Designing an antibody Fv against the heme-binding domain of human neuferricin

This site posed a mixed chemical problem. Its helices and loops presented aromatic side chains alongside charged residues, polar side chains and exposed backbone, so a binder had to cover nonpolar surface while finding partners for any polar groups it took out of water. The target was the cytochrome b5 heme-binding domain of human neuferricin.

Target sequence: FRLFIPEELSRYRGGPGDPGLYLALLGRVYDVSSGRRHYEPGSHYSGFAGRDASRAFVTGDCSEAGLVDDVSDLSAAEMLTLHNWLSFYEKNYVCVGRVT

Starting Fv: VH: QVQLQQSGPRLVRPSQTLSLTCAISGDSVTGDNVAWSWIRQSPSRGLEWLGRTYYNDRWINYYAVSVKSRITVNPDTSRNQFTLQLNSVTPEDTALYYCARERFDGPFVFYFDYWGQGTLVTVSS VL: QSALTQPASVSGSPGQSITISCTGTSSEKVPSIAVSWYQQHPDKAPKVLLYDVNERASGVSSRFSGSKSGNTASLTISGLQAEDQADYHCSSLTSLMLMVFGGGTKLTVL

Co-folded model of the target and the binder:
Amino acid sequence: FRLFIPEELSRYRGGPGDPGLYLALLGRVYDVSSGRRHYEPGSHYSGFAGRDASRAFVTGDCSEAGLVDDVSDLSAAEMLTLHNWLSFYEKNYVCVGRVT
Amino acid sequence: QVQLQQSGPRLVRPSQTLSLTCAISGDSVTGDNVAWSWIRQSPSRGLEWLGRTYYNDRWINYYAVSVKSRITVNPDTSRNQFTLQLNSVTPEDTALYYCARERFDGPFVFYFDYWGQGTLVTVSS
Amino acid sequence: QSALTQPASVSGSPGQSITISCTGTSSEKVPSIAVSWYQQHPDKAPKVLLYDVNERASGVSSRFSGSKSGNTASLTISGLQAEDQADYHCSSLTSLMLMVFGGGTKLTVL
Repeated sequence: FRLFIPEELSRYRGGPGDPGLYLALLGRVYDVSSGRRHYEPGSHYSGFAGRDASRAFVTGDCSEAGLVDDVSDLSAAEMLTLHNWLSFYEKNYVCVGRVT
Repeated sequence: QVQLQQSGPRLVRPSQTLSLTCAISGDSVTGDNVAWSWIRQSPSRGLEWLGRTYYNDRWINYYAVSVKSRITVNPDTSRNQFTLQLNSVTPEDTALYYCARERFDGPFVFYFDYWGQGTLVTVSS
Repeated sequence: QSALTQPASVSGSPGQSITISCTGTSSEKVPSIAVSWYQQHPDKAPKVLLYDVNERASGVSSRFSGSKSGNTASLTISGLQAEDQADYHCSSLTSLMLMVFGGGTKLTVL
């Protein structure tokens, strides 16, 4: 279990020479290597790799502006859905830490 | 192999509740990375996803906005099945109803890999 | 209106390639995410062909392929055969984990 600063987490994008393939959701960092086809460079969801893109999980905005962790203005329904995504990641991937 | 067998009435009167059952063989209603959905089809609306239930430490439900005030999808772990309950039906609910297994295969990758045989439900006086 | 727009019909001759489009509305952001495709013959349940834009389901011919560009996903059928005559539906997940289907496309061969 590790603490990551955003700069350190950004190295885990699954590319050549990268130390791994991680993403964060609501500040919790997951090893998503078993889902590599989704998150590796060139894949549909590669923008989620190496960052906390919690907002995009409920907005669907996968542009750079949307791949952010700011959830402060989300509705109760959006926050519930985001927690359901977190539970889904917790079940399918190993939590390796959190973002500080 | 997974099979979904539907049962339920074919005629329902307006204002009553439509209830259908989908029995699962070859998988568990509490299975990992699957959800259990109801979908209907009519000439005027095409395919229309209605809702799902799935188990992840608790039962989680999502319902289409168009029906969310009237729909319940209930799992039954003892019988390994799930049901659709649609209240206050009108003739516009006349459709061919399908149950389906919905696979999760990525962050936003949900698709229906097994379908029931379909049940034509007519809502009429 | 459906949140996913498909042409009502397309046609092609045996051996040709055809493409069916599935376009989301900009206000709903629907196809920024995975799209799946289903084939439905008359009086049969739909059958999944592709998921996650371009992944073929088990047992599906390599004649079926998928792609996505911006808000539009495409199903391409190469080497068109008579048995490909069917209805084709696209589906995608919305931002609140709700599924939507396109209006469907009737493919006529010859």

All structures and outcomes here were computed, and none was confirmed by experiment. Binder residues carry H: or L: for the heavy or light chain, and unprefixed residues belong to the target. Numbering is sequential along each chain and follows no antibody scheme.

In the starting model, CDR-H3 laid H:P107 through H:F110 against the aromatic patch, including Y45, F48, F57 and W85. H:D105, L:D52 and L:E55 formed salt bridges with R37, while CDR-H1 and CDR-H2 met the helix bearing N84, K91 and N92. Each candidate was compared with the reference, meaning the best design up to that point.

1. H:D57S with L:S32F was predicted to weaken binding. H:57 had no stable target contact in either form. L:S32 had hydrogen bonded to the G60 backbone, whereas phenylalanine, lacking a hydroxyl, only grazed Y45. The salt bridge from H:D105 to R37 also disappeared. Neither swap could be blamed alone, and the starting design remained the reference.

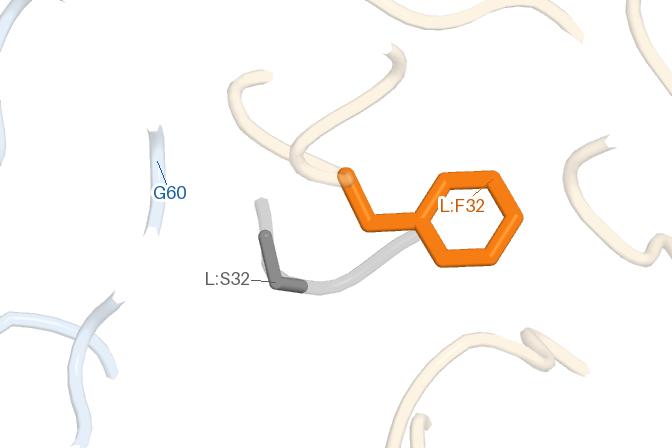
L:S32F near G60, with the old side chain in gray, the new one in orange and target residues in blue. Throughout, dashed lines are the polar contacts of just the one model drawn; some don't hold up in repeat predictions, and the text doesn't count them.

2. H:N56Q was predicted to strengthen binding and became the reference. Asparagine had bonded to the S87 backbone and rested against K91. Glutamine bonded to the N84 backbone and lay against S87 and F88. Its extra methylene probably let the same amide group fit the helix better. The gain came despite L:S32 losing its bond to G60.

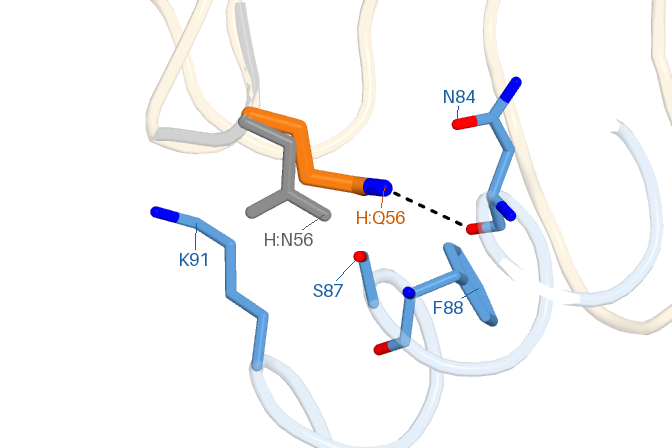
H:N56Q with target residues N84, S87, F88 and K91.

3. Combining H:F104I, L:N54D and L:L96N was predicted to leave binding about the same, so the reference stood. Isoleucine kept the contact with F88, and L:54 still only brushed H44. L:N96 traded leucine's packing on E78 for hydrogen bonds to T81 and the V58 backbone. Meanwhile L:S95 lost its own bond to V58 and H:F108 left W85, so gains and losses may have cancelled.

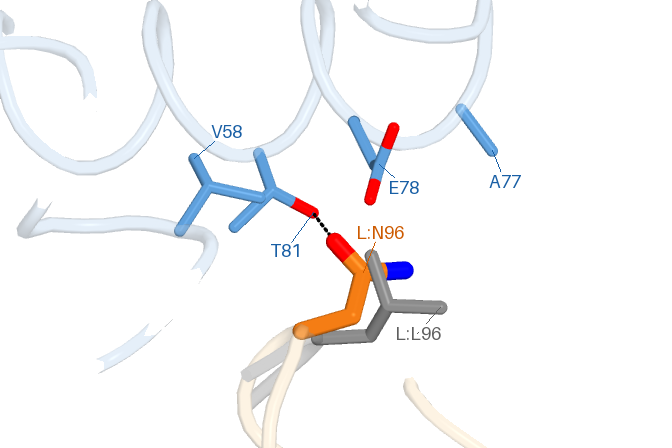
L:L96N beside V58, A77, E78 and T81.

4. The candidate carrying H:Y54S and L:L96R was predicted to bind far more weakly and was dropped. Serine gave up tyrosine's marginal contact with N84. Arginine lost leucine's packing on E78 and formed no salt bridge with it, merely skimming T81. The bonds from H:N33 to N92 and H:R58 to N84 also went, suggesting a wider shift that either swap might have caused.

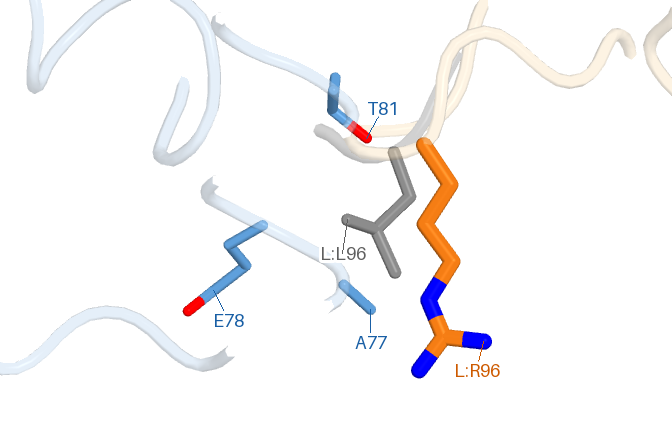
L:L96R beside A77, E78 and T81.

5. H:Q56S was predicted to be harmful, and glutamine stayed. Serine hydrogen bonded to S87 but lacked glutamine's packing on S87 and F88 and its bond to the N84 backbone. New bonds from neighboring H:Y55 and H:D57 did not compensate. With both asparagine and serine trailing glutamine, reach seemed to matter here.

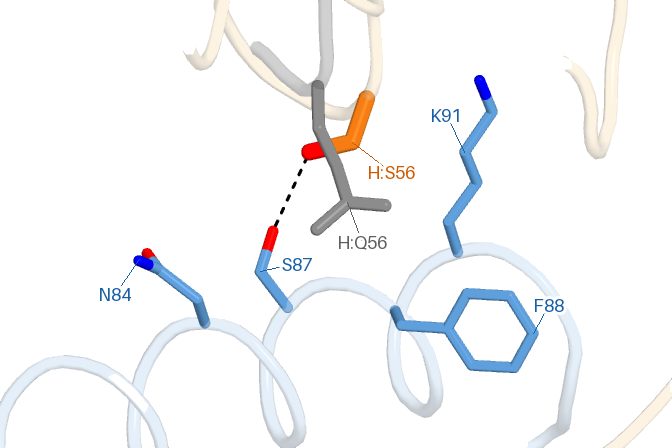
H:Q56S with N84, S87, F88 and K91.

6. Together, H:F104I, L:I33M and L:N54D were predicted to be advantageous, and all three entered the reference. Isoleucine again kept F88. Methionine lost the packing and backbone hydrogen bond that L:I33 had made with Y45, and L:D54 lost the faint touch on H44. Elsewhere, H:Q56 gained a bond to the F88 backbone, H:R58 bonded to S87 and L:P31 met G60. Contacts at the swapped positions did not explain the improvement, and no swap was tested alone.

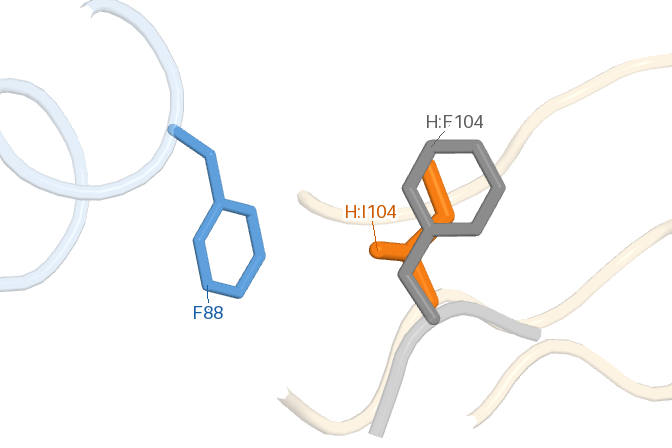
H:F104I next to target residue F88.

7. H:N33P, H:D105E and L:L96R were jointly predicted to be severely damaging and were discarded. Proline, having no side-chain amide, lost the hydrogen bond to N92. Glutamate preserved the R37 salt bridge and the backbone bond to H38, while arginine again exchanged packing on E78 for a glancing contact with T81. Both candidates containing L:L96R had fared very poorly, but both had also lost the N92 bond, leaving the cause unresolved.

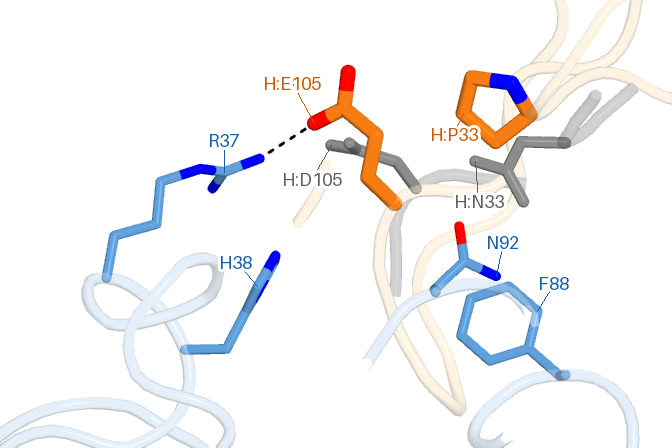
H:D105E and H:N33P with R37, H38, F88 and N92.

8. H:D105E plus L:L96N was predicted to be tolerated, with no real gain, and was not kept. This time glutamate held the backbone bond to H38 but lost the R37 salt bridge. Asparagine added bonds to T81 and the V58 backbone while retaining contact with E78. The near-neutral result suggested that H:D105E alone had not caused the previous candidate's large drop.

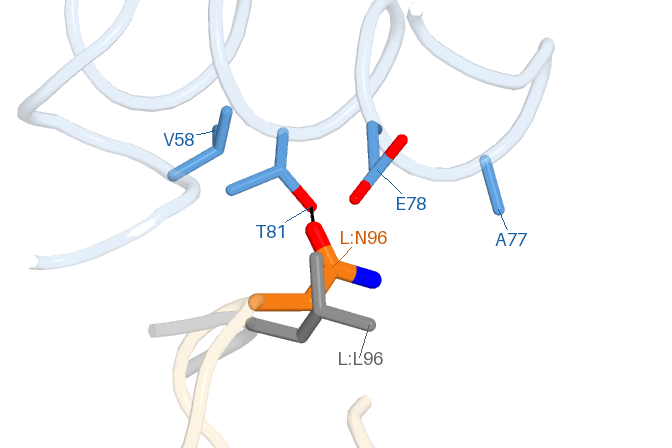
L:L96N with V58, A77, E78 and T81 drawn around it.

9. With H:R58V, the Fv was predicted to bind more weakly, so arginine was retained. Its long side chain had hydrogen bonded to N84 and S87, whereas valine made no lasting contact. Nearby H:Q56 also lost its hold on F88. A short nonpolar residue probably could neither reach nor satisfy this polar stretch of helix.

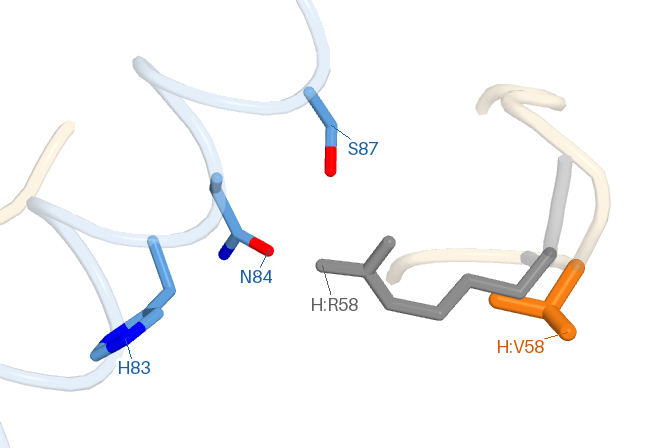
H:R58V near target residues H83, N84 and S87.

10. The pairing of H:G106H and L:V53Y was predicted to strengthen binding and became the reference. Glycine had only brushed H38, W85 and F88. Histidine packed against H38, Y39 and Y45 and hydrogen bonded to Y39, while L:Y53 rested on H44 as valine had. H:I104 also gained W85, and H:P107 gained F57. A polar ring filling space among aromatics was a plausible explanation, although the tyrosine's share could not be separated out.

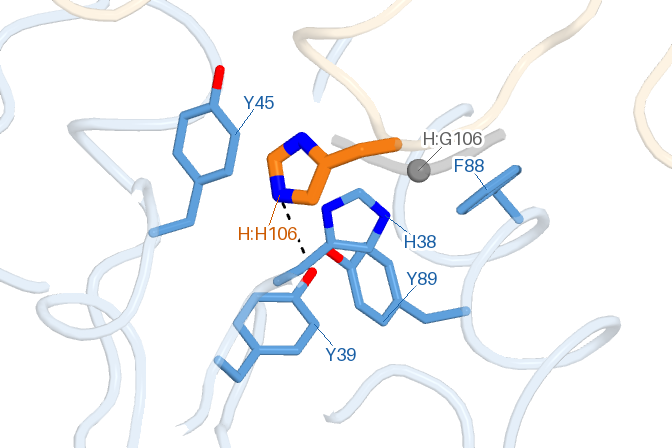
H:G106H among target residues H38, Y39, Y45, F88 and Y89.

11. H:F108M was predicted to weaken binding and was not adopted. Phenylalanine had sat against Y45, F48 and F57. Methionine kept Y45 and F48 but exchanged F57 for G60 and C62. Although still hydrophobic, the flexible chain probably matched this aromatic pocket less well than a flat, rigid ring.

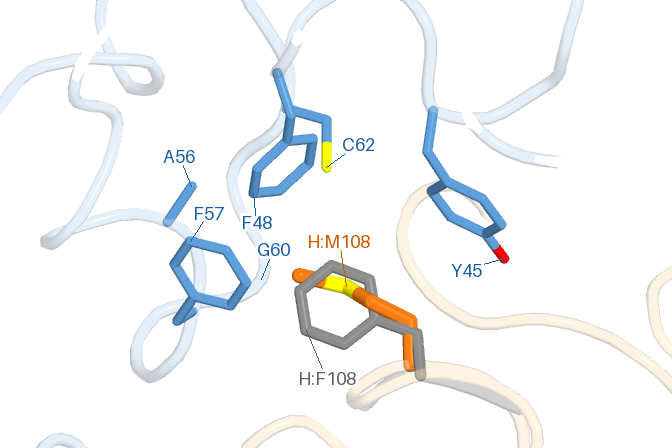
H:F108M with Y45, F48, A56, F57, G60 and C62.

12. A candidate combining H:Q56N, H:I104R and H:H106G was predicted to bind much more weakly, leaving the reference unchanged. Asparagine kept a bond to the S87 backbone but lost the packing on S87 and F88. Arginine held F88 but not W85, and glycine surrendered histidine's close packing and its bond to Y39. Undoing two retained swaps while placing a charge beside aromatics offered several possible causes.

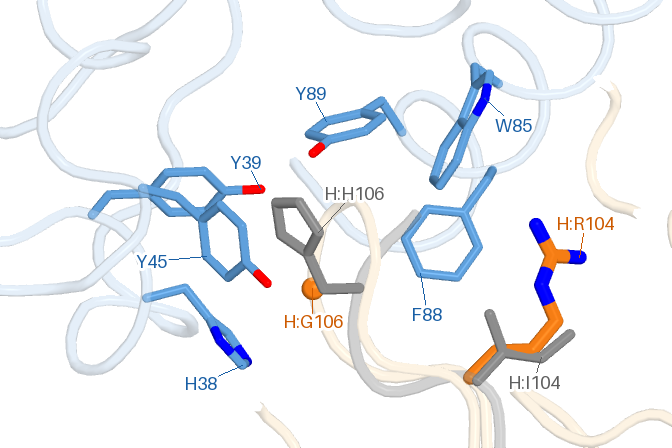
H:H106G and H:I104R with H38, Y39, Y45, W85, F88 and Y89.

13. H:P107W was predicted to be very harmful, and proline stayed. Proline had nestled against F57, W85, F88 and Y89. Tryptophan spread further, reaching Y45, F48 and C62 among others and bonding to the F57 backbone. However, H:I104 lost W85, H:D105 lost its backbone bond to H38, and H:H106 lost its bond to Y39. The added bulk, or the loss of proline's backbone constraint, probably displaced the rest of the loop.

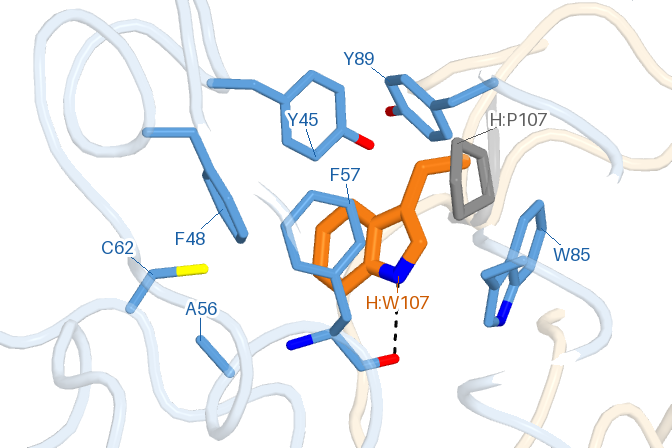
H:P107W among Y45, F48, A56, F57, C62, W85 and Y89.

14. On its own, H:I104Q was predicted to weaken binding greatly and was rejected. Glutamine kept F88 but lost W85, just as arginine had. H:D105 also lost its bonds to H38, and H:P107 left F57. Since phenylalanine and isoleucine had both served here, the position appeared to need a nonpolar side chain, perhaps to seat the loop against the helix.

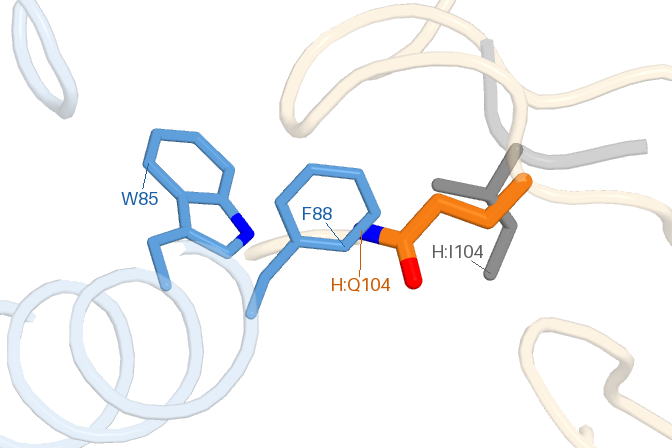
H:I104Q beside W85 and F88.

15. H:V109Y, L:S32M and L:L96N were predicted to be highly damaging as a set, and none was kept. Tyrosine retained valine's contact with Y45 and added a bond to H38. Asparagine bonded to V58 and T81 from a position where leucine no longer had a stable contact. Methionine, however, lost serine's interactions with Y45, G60 and C62, and H:I104 came away from W85 and F88. Because L:L96N had appeared in neutral candidates, crowding by the other two swaps seemed the likelier cause.

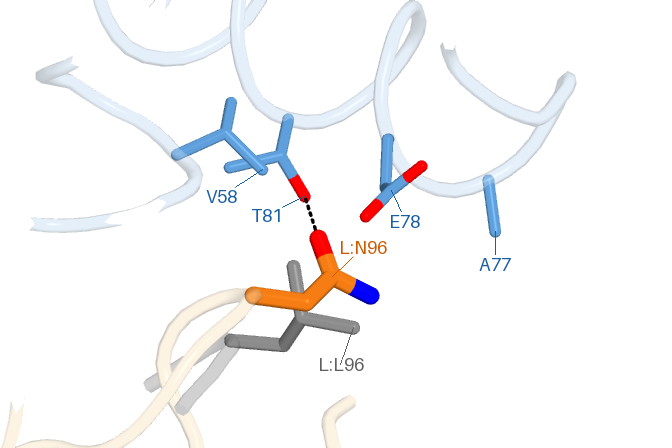
L:L96N shown against V58, A77, E78 and T81.

16. With H:R103V and H:F108I, the Fv was predicted to bind far more weakly, and the reference held. Neither residue at H:103 engaged the target steadily. Isoleucine at H:108 kept Y45 but lost F48 and F57, and the salt bridge from L:D52 to R37 also went. An underfilled pocket would agree with the H:F108M result, though an indirect effect of H:R103V on loop shape remained possible.

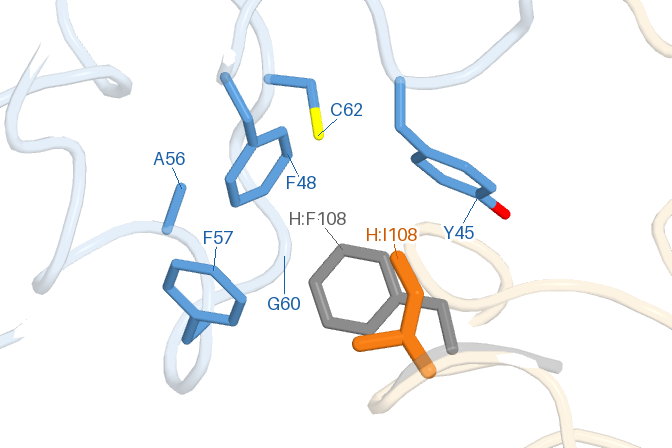
H:F108I with Y45, F48, A56, F57, G60 and C62.

17. L:S32F alone was predicted to be harmful, though with some doubt, and serine was retained. Serine had bonded through its backbone to Y45, bonded to the G60 backbone and touched C62. Phenylalanine, like methionine before it, found no stable contact. This spot against the target's loops probably suited a small polar residue better than a large hydrophobic one.

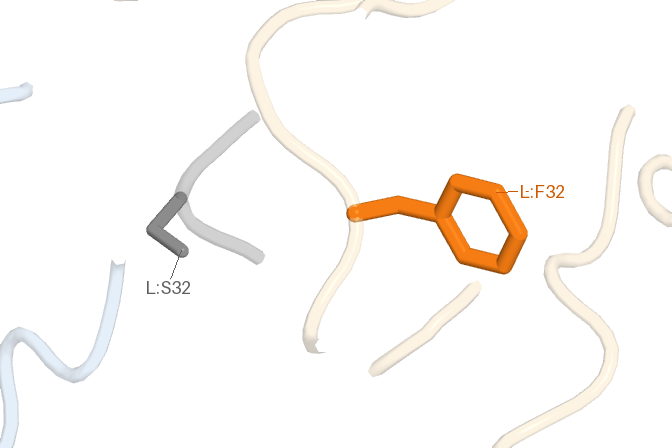
L:S32F, with the old binder overlaid on the new pose and no target residue near enough to draw.

The best design overall was candidate 10, which was predicted to bind far more tightly than the start and had a confidently modelled interface. It carried H:N56Q, H:F104I, H:G106H, L:I33M, L:V53Y and L:N54D.

Final Fv: VH: QVQLQQSGPRLVRPSQTLSLTCAISGDSVTGDNVAWSWIRQSPSRGLEWLGRTYYQDRWINYYAVSVKSRITVNPDTSRNQFTLQLNSVTPEDTALYYCARERIDHPFVFYFDYWGQGTLVTVSS VL: QSALTQPASVSGSPGQSITISCTGTSSEKVPSMAVSWYQQHPDKAPKVLLYDYDERASGVSSRFSGSKSGNTASLTISGLQAEDQADYHCSSLTSLMLMVFGGGTKLTVL

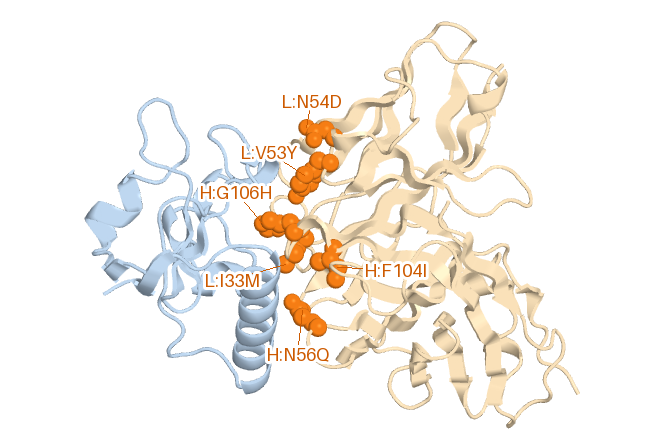
The final complex, with the target in pale blue, the binder in pale orange and side chains that differ from the start as orange spheres.

Above all, the predictions favored a CDR-H3 closely fitted to the target's aromatic patch. Single swaps supported a nonpolar residue at H:104 against W85 and F88, a compact proline at H:107, and a phenylalanine ring at H:108 among Y45, F48 and F57. Histidine at H:106, packing and bonding to Y39, also belonged to the favored design, although it was never tested alone.

Around that core, they favored polar side chains of suitable length: glutamine at H:56, arginine over valine at H:58 and, less certainly, serine at L:32. The best model also retained H:N33 against N92, H:D32 against K91 and the acidic residues around R37, though their individual contributions were not isolated.

The predictions argued against polar or charged residues at H:104, bulk at H:107 or L:32, and nonaromatic replacements at H:108. Arginine at L:96 remained suspect. Extra contacts at one position were not enough when neighboring residues lost theirs, so the favored designs were those that kept CDR-H3 seated on the aromatic patch.